# A nanobody against a DUF5615 protein

The starting design is a nanobody directed at a DUF5615 domain-containing protein from a Poribacteria bacterium. Every structure and binding verdict here comes from computation, with no experimental measurement behind it.

Target sequence: MKILIDMNLSIEWVNIFEQHGWHAVHWQEIGDPRASDYTIMDWALANNYVVFTRDLNFGMFLATTRAQGPSVIQVRRPNTLPHNFEDWFVEILHQHEAALERGALLTVDGDRARMRLLPFPAGGL

Starting nanobody: QVQLVESGGGLVQAGGSLRLSCAASGYTSSILVMGWFRQAPGKEREGVAAMNLDGGSTLYADSVKGRFTISRDKGKNTVYLQMDSLKPEDTATYYCAALRRTGEYDYKLHWGQGTQVTVSS

Predicted structure:
């Protein structure tokens, strides 16, 4: 699984993902730091990357367009877990790596994580 | 519901040892990971140690490797944290946590209320 880290997350996540056997790149190494969400998503889809972001707009775009990808990992549990929540988060990713490679939205919010397969069904979420 | 009850905290001299325990009760069959977090005053909560209950694999924060050991009772949802060679910087509230699978695609992280560990110099 290849992971593209959005500008709103630390480049330190590259090392975290690679320590767990996943290739990762940060958007600052790829394109314009001011690129739109559409630009980042288009690049991720074209290059078979899963997007890792704090931005809720990515999930909204997937739902409204009924897109089959890219897969998105949304975290709303941001700066409080620099090196202690990743172990638990990594376990969820291992459980669902195949789904994330095919098309899924994983949302991690507070003490909950939920995954939805893409494309979203007719009528929304 | 899952409930987590920690015990074993207290005051100890630097270089000393403590053993924390965490007993899980309620809907425990779907727990995937159990472990320990800590939070010192003015700092962010950080992971200390974790154990995958299926295979028994363990992870440790770099700051505690070689000093702390996580273990479990086989067939029970009780985990322990053996803390040896304690340092003043280990002073914190220690929280038990459990990651539970609540559905095919749903997960919940459960927390205990915490137990205080104070290491005096």
């Amino acid at each position: 699984m290849k992971i593209l880290i959005d500008m709103n997350l630390s480049i330190e996540w590259v090392n975290i993902f690679e320590q767990h056997g996943w290739h990762a790149v940060h958007w600052q190494e790829i394109g314009d730091p001011r690129a739109s969400d559409y630009t980042i998503m288009d690049w991720a889809l074209a290059n078979n990357y899963v997007v890792f972001t704090r931005d809720l707009n990515f999930g909204m775009f997937l739902a409204t367009t009924r897109a089959q990808g890219p897969s998105v990992i949304q975290v709303r549990r941001p700066n409080t877990l620099p090196h202690n929540f990743e172990d638990w988060f990594v376990e969820i990713l291992h459980q669902h790596e195949a789904a994330l490679e095919r098309g899924a939205l994983l949302t991690v919010d507070g003490d909950r994580a939920r995954m939805r397969l893409l494309p979203f069904p007719a009528g929304g979420l | 519901q899952v409930q987590l009850v920690e015990s074993g905290g207290g005051l100890v001299q630097a270089g000393g040892s403590l053993r924390l325990s965490c007993a899980a009760s309620g809907y425990t069959s779907s727990i995937l990971v159990m472990g320990w977090f800590r939070q010192a005053p003015g700092k962010e909560r950080e992971g200390v140690a974790a154990m995958n209950l299926d295979g028994g694999s363990t992870l440790y924060a770099d700051s505690v490797k070689g000093r702390f050991t996580i273990s479990r009772d086989k067939g029970k949802n009780t985990v322990y944290l053996q803390m040896d060679s304690l340092k003043p910087e280990d002073t914190a509230t220690y929280y038990c946590a459990a990651l539970r699978r609540t559905g095919e695609y749903d997960y919940k992280l459960h927390w205990g209320q915490g137990t205080q560990v104070t290491v005096s110099s």

Residues are numbered sequentially along each chain, without an antibody numbering scheme. The nanobody's Val33, Phe37, Ala50, Ala97, Leu99 and Leu109 gather around Trp88 on a target helix. Its CDR3 loop also runs beside a target strand, where binder Tyr105, Tyr107 and Leu109 form backbone hydrogen bonds with target Met115, Ala113 and Asp111, respectively.

All mutations are in the nanobody, and each design is built on and compared with the incumbent, the best design so far.

## CDR3 between helix and strand

Binder Tyr107 lies against target Ile92, His96 and Ala113, and hydrogen-bonds to His96. What is the expected binding outcome of p.Tyr107Asp?

Probably greatly diminished binding. The design has no reliable pose, but a short, charged side chain is presumably a poor replacement for a ring covering nonpolar Ile92.

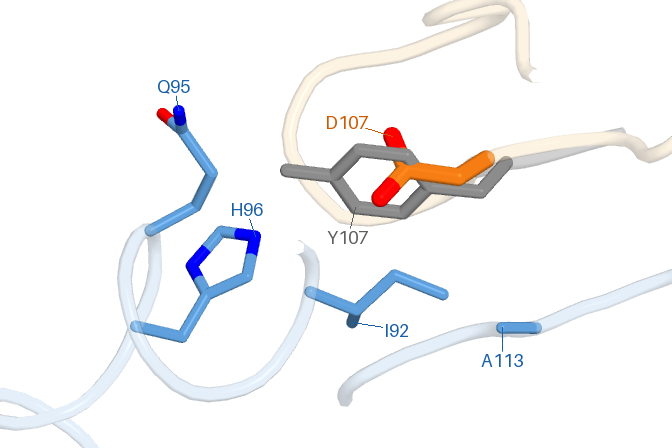
The p.Tyr107Asp variant is laid onto the earlier pose near target Ile92, Gln95, His96 and Ala113, with the old side chain gray, the new one orange and target residues blue. The close-ups each come from a single predicted structure, whose polar contacts are dashed; some don't hold up in repeat predictions, and the text doesn't count them.

Binder Lys108 rests on target Arg112, bringing like charges together. For binding, is p.Lys108Arg one to keep or toss?

Either, since predicted binding is about the same, and Lys108 stays. Arginine makes the same contact and preserves the positive charge, so any repulsion probably remains.

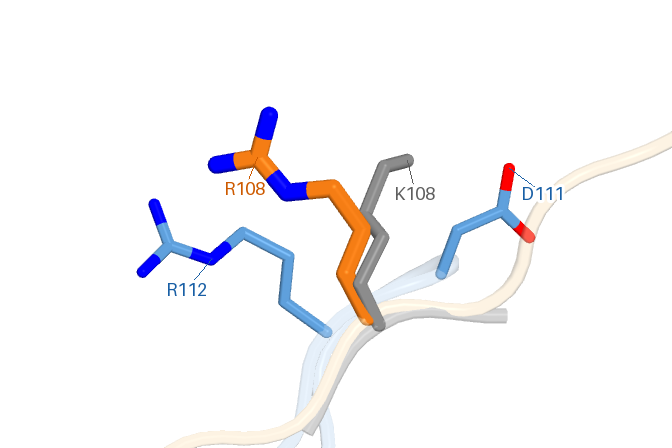
The p.Lys108Arg mutation is shown with target Asp111 and Arg112.

Would p.Tyr107Trp, which enlarges the ring touching target Ile92, His96 and Ala113, outcompete the incumbent?

No, it would plausibly lose. No dependable pose emerges. Tryptophan is hydrophobic, but may be too bulky for the space between helix and strand.

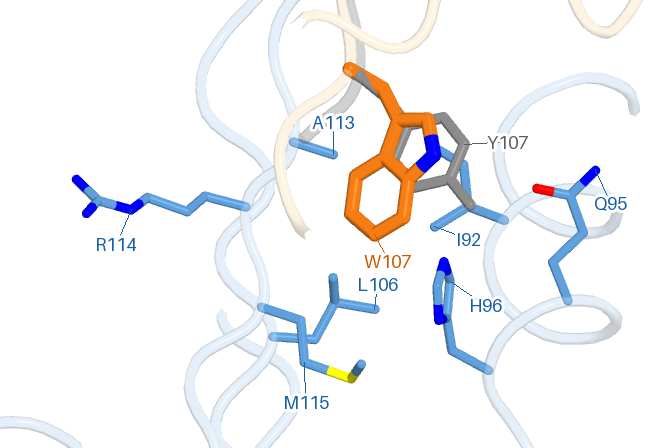
The p.Tyr107Trp mutation is shown among target Ile92, Gln95, His96, Leu106, Ala113, Arg114 and Met115.

Binder Leu99 contacts target Trp88 and Ile92, while binder Arg101 only grazes Gln95 and His96. What happens to binding with p.Leu99Val and p.Arg101Tyr together?

It likely goes down, and the pose becomes uncertain. Valine may fall short of the hydrophobic patch, or tyrosine may suit the polar edge poorly. This pair cannot separate the two effects.

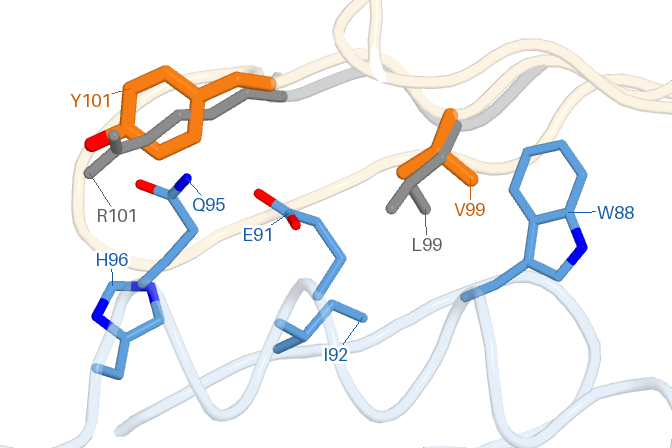
The p.Leu99Val and p.Arg101Tyr variant is overlaid on the earlier pose beside target Trp88, Glu91, Ile92, Gln95 and His96.

Binder Asp106 forms a salt bridge with target Arg114. What is the expected outcome of combining p.Asp106Gly with p.Leu99Ala, at the position touching Trp88 and Ile92?

Probably diminished binding, with no trustworthy pose. Alanine removes most of a hydrophobic side chain, while glycine removes a charge and loosens the backbone. Either could account for the decline.

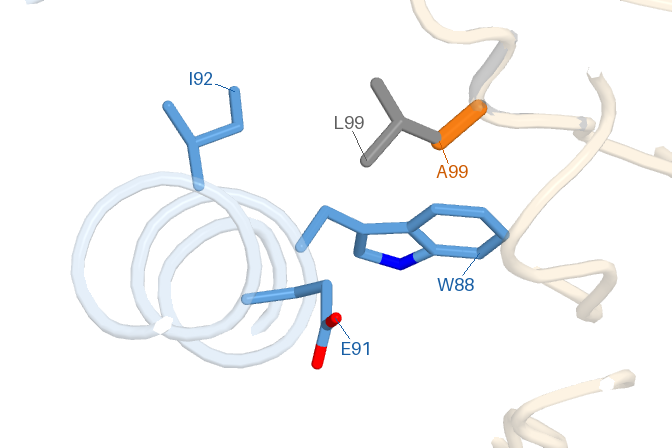
The p.Leu99Ala mutation is laid onto the earlier pose near target Trp88, Glu91 and Ile92.

## CDR1 and CDR3 against the helix

In CDR1, binder Val33 touches target Trp88 and Glu91. Keep or toss p.Val33Met?

Keep, because predicted binding improves, making this design the incumbent. Methionine touches the same residues, so the contacts alone do not explain the gain. Its longer, flexible side chain may fit more closely against the tryptophan.

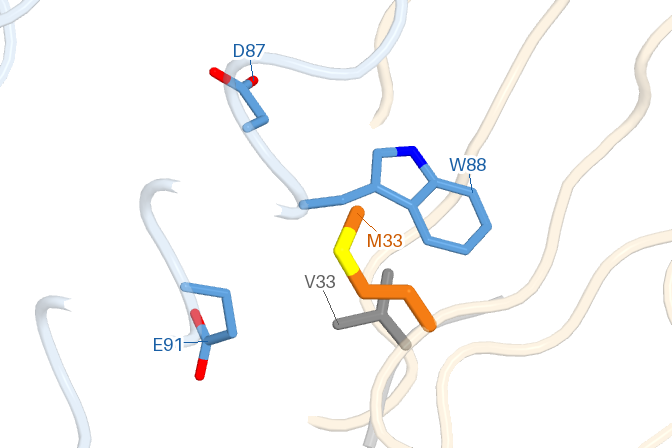
The p.Val33Met mutation is shown with target Asp87, Trp88 and Glu91.

In this incumbent, binder Tyr107 contacts target Ile92, Gln95, His96 and Ala113, still hydrogen-bonding to His96. Would p.Tyr107Leu outcompete it?

Yes, plausibly it would, and Leu107 is carried forward. Leucine lies against Ile92 and Gln95 and keeps the backbone bond to Ala113, but gives up the bond to His96. Elsewhere, binder Leu32 reaches Gln95, and binder Arg45 and Glu46 engage target His83. Binder Tyr105 loses its contact with His96, and Asp106 its salt bridge. A compact hydrophobic side chain may let the whole nanobody settle into a better fit.

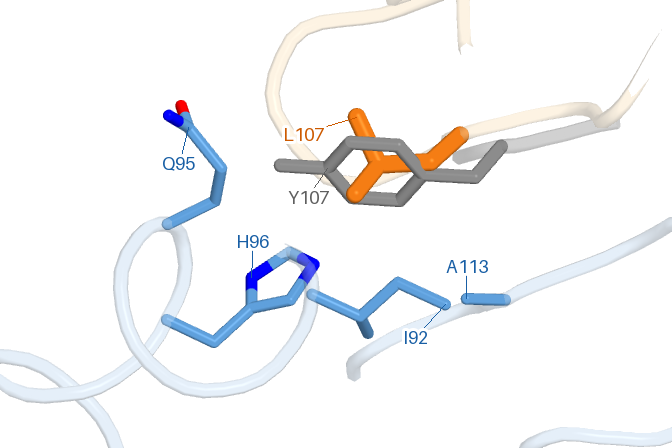
The p.Tyr107Leu mutation is shown with target Ile92, Gln95, His96 and Ala113.

## Along the CDR3 loop

Binder Leu109 nestles against target Phe85, Trp88 and Asp111. What happens to binding in the p.Leu109Tyr variant?

It likely drops sharply, and no reliable pose is found. A rigid ring with a polar hydroxyl may be hard to accommodate in this largely hydrophobic corner.

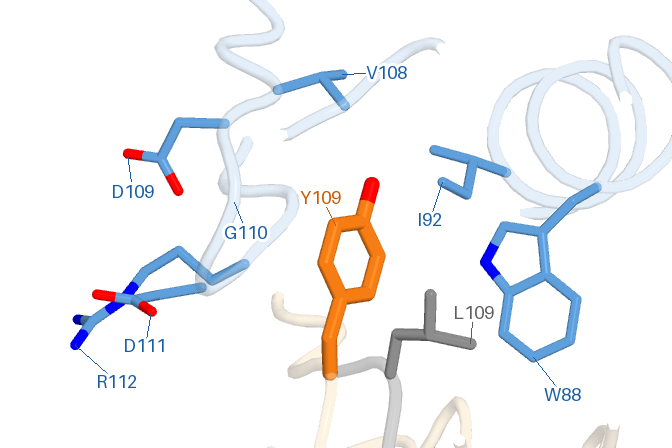
The p.Leu109Tyr mutation is shown near target Trp88, Ile92, Val108, Asp109, Gly110, Asp111 and Arg112.

Binder Tyr105 lies on target Met115 and Leu117. What is the expected binding outcome of p.Tyr105Phe?

Probably unchanged binding, so Tyr105 remains. Phenylalanine keeps both contacts and the backbone bond to Met115, suggesting that the hydroxyl adds little.

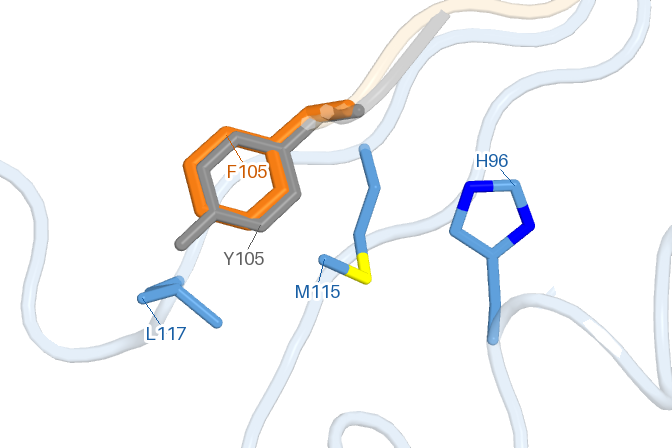
The p.Tyr105Phe mutation is shown with target His96, Met115 and Leu117.

Binder Arg101 now hydrogen-bonds to target Gln95. Keep or toss p.Arg101Leu?

Toss, as predicted binding is far worse and the pose is unresolved. Leucine's side chain cannot make that bond. Together with the earlier pair containing tyrosine here, this suggests a preference for a long, polar side chain.

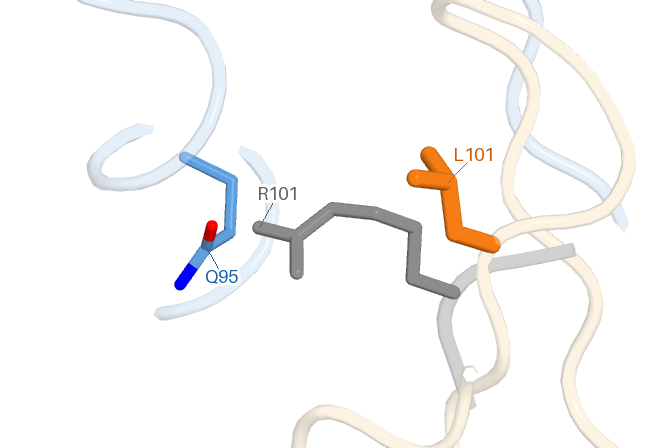
The p.Arg101Leu mutation is shown beside target Gln95.

Binder Leu107 sits against target Ile92 and Gln95. Would p.Leu107Glu outcompete the incumbent?

No, it would plausibly lose by a wide margin, and it has no dependable pose. Glutamate reaches farther than aspartate yet also fares badly, which points to the cost of placing a negative charge against Ile92.

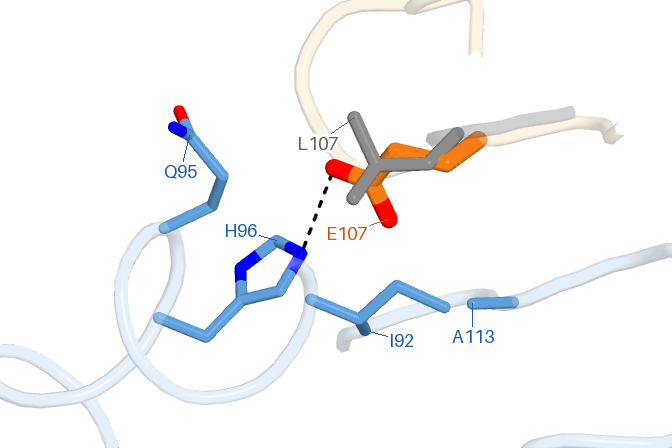
The p.Leu107Glu mutation is shown with target Ile92, Gln95, His96 and Ala113.

## Around Trp88 and out to the rim

Binder Gly35, in CDR1, makes only glancing contact with target Trp88. What happens to binding with p.Gly35Asp?

It likely falls steeply, with no credible pose. Glycine may matter for the room it leaves, whereas aspartate would crowd the tryptophan and bury a charge.

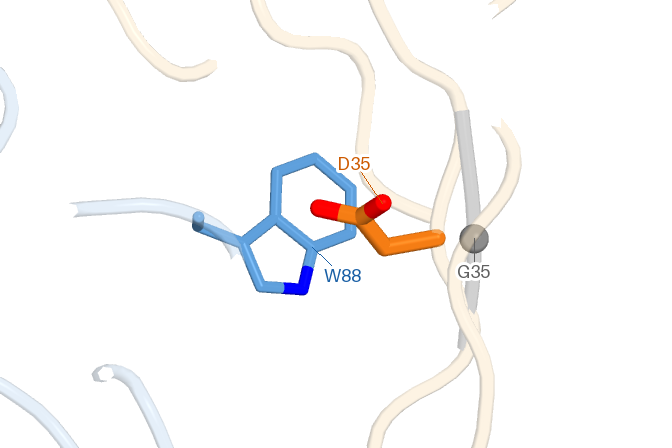
The p.Gly35Asp variant is laid onto the earlier pose next to target Trp88.

Binder Tyr105 covers target Met115 and Leu117, and binder Leu109 contacts Phe85, Trp88 and Asp111. What is the expected outcome of p.Tyr105Glu with p.Leu109Phe?

Probably diminished binding. Both positions keep their backbone bonds to the strand. Glu105 adds a hydrogen bond involving backbone to target His96 but loses Leu117, while Phe109 trades packing on Asp111 for Ile92. Binder Asp106 comes to rest on Arg114, and Lys108 leaves Arg112. Lost hydrophobic cover at 105 or extra bulk at 109 could be responsible.

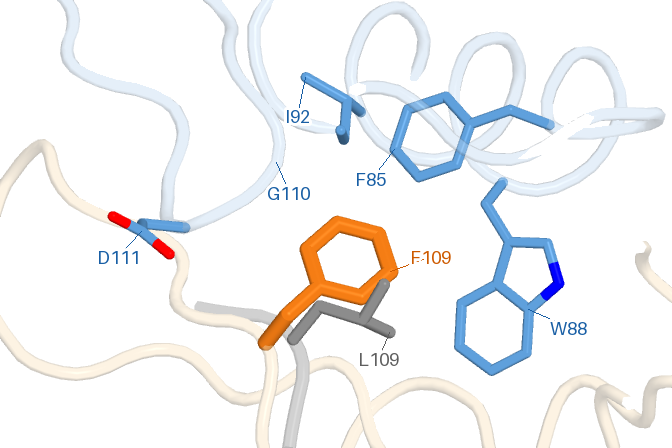
The p.Leu109Phe mutation is shown with target Phe85, Trp88, Ile92, Gly110 and Asp111.

Binder Leu32, in CDR1, leans on target Gln95. Keep or toss p.Leu32Ile?

Either, as binding is predicted to be essentially unaffected, and Leu32 is retained. Isoleucine makes the same contact, so this edge position seems to accept either branching pattern.

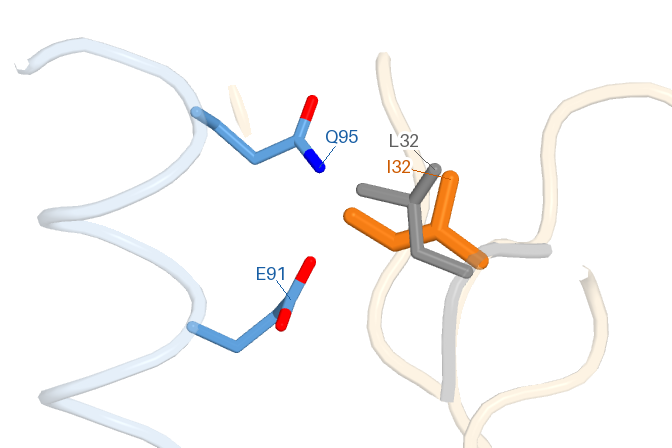
The p.Leu32Ile mutation is shown with target Glu91 and Gln95.

In CDR2, binder Leu59 touches target Asp87, while in CDR3, Asp106 now only brushes Ala113, Arg114 and Met115. Would p.Leu59Tyr with p.Asp106Glu outcompete the incumbent?

Yes, plausibly it would, and both mutations are carried forward. Tyr59 still rests on Asp87. Glu106 lies against Arg114 and forms salt bridges with both Arg112 and Arg114. Its extra reach is an attractive explanation, although neither mutation is tested alone.

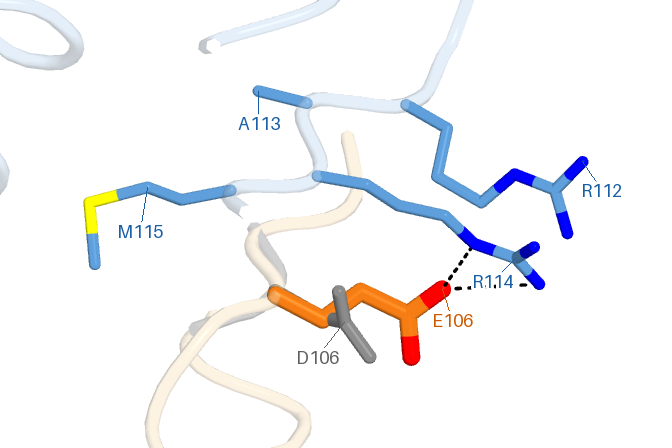
The p.Asp106Glu mutation is shown with target Arg112, Ala113, Arg114 and Met115.

Binder Arg100 has no consistent target contact, and Leu107 now touches target Ile92, Gln95 and His96. What happens to binding with p.Arg100Glu and p.Leu107Asp?

It likely goes down a long way, leaving no reliable pose. This fits the earlier results for acids at 107, though the charge reversal at 100 may also contribute.

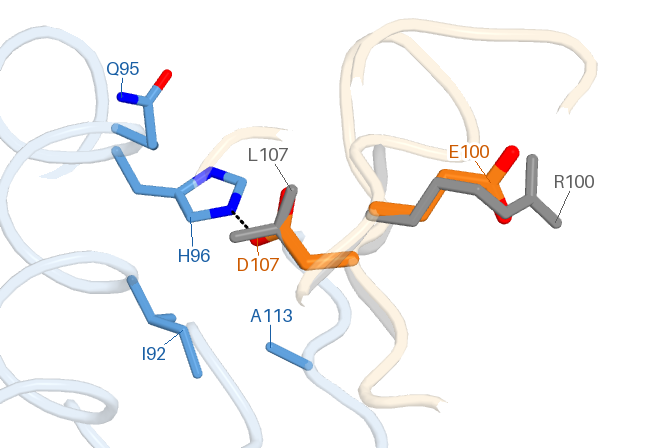
The p.Leu107Asp and p.Arg100Glu variant is shown with target Ile92, Gln95, His96 and Ala113.

Binder Ala98 sits at the fringe of target Trp88, hardly in contact. What is the expected binding outcome of p.Ala98Val?

Probably unchanged binding, so Ala98 stays. Valine also just skims Trp88. Binder Glu44 gains a hydrogen bond to target His83 while Glu106 loses its salt bridge to Arg112, changes that may offset each other.

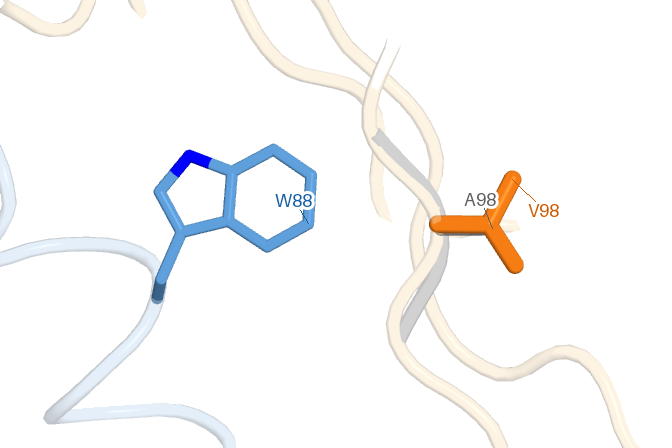
The p.Ala98Val mutation is shown beside target Trp88.

## The interface as a whole

The best design carries p.Val33Met, p.Leu59Tyr, p.Asp106Glu and p.Tyr107Leu. It is predicted to bind far better than the starting design, with moderate confidence in the modelled interface.

Final nanobody: QVQLVESGGGLVQAGGSLRLSCAASGYTSSILMMGWFRQAPGKEREGVAAMNLDGGSTYYADSVKGRFTISRDKGKNTVYLQMDSLKPEDTATYYCAALRRTGEYELKLHWGQGTQVTVSS

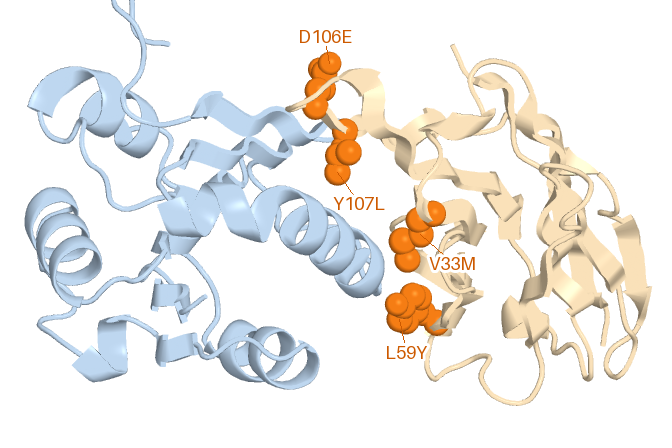
The final complex shows the target in pale blue and the binder in pale orange, with orange spheres for side chains that differ from the start.

The predictions favor a well-fitted hydrophobic surface around target Phe85, Trp88 and Ile92. On the binder, that means methionine at 33 and leucines at 99, 107 and 109, supported by Phe37, Ala50 and Ala97, with glycine leaving room at 35.

Along the target strand, they favor keeping the backbone bonds from binder positions 105, 107 and 109. An aromatic ring at 105, with or without a hydroxyl, suits target Met115 and Leu117. At the polar rim, the favored design has Arg101 bonded to target Gln95 and Glu106 facing target Arg112 and Arg114, although the benefit of Glu106 cannot be separated from that of Tyr59.

Conservative swaps at binder positions 32, 98 and 108 make little predicted difference. The predictions disfavor acids at 35 or 107, tryptophan at 107, tyrosine at 109 and leucine at 101. Shortening Leu99 also looks risky, though that evidence comes only from paired mutations.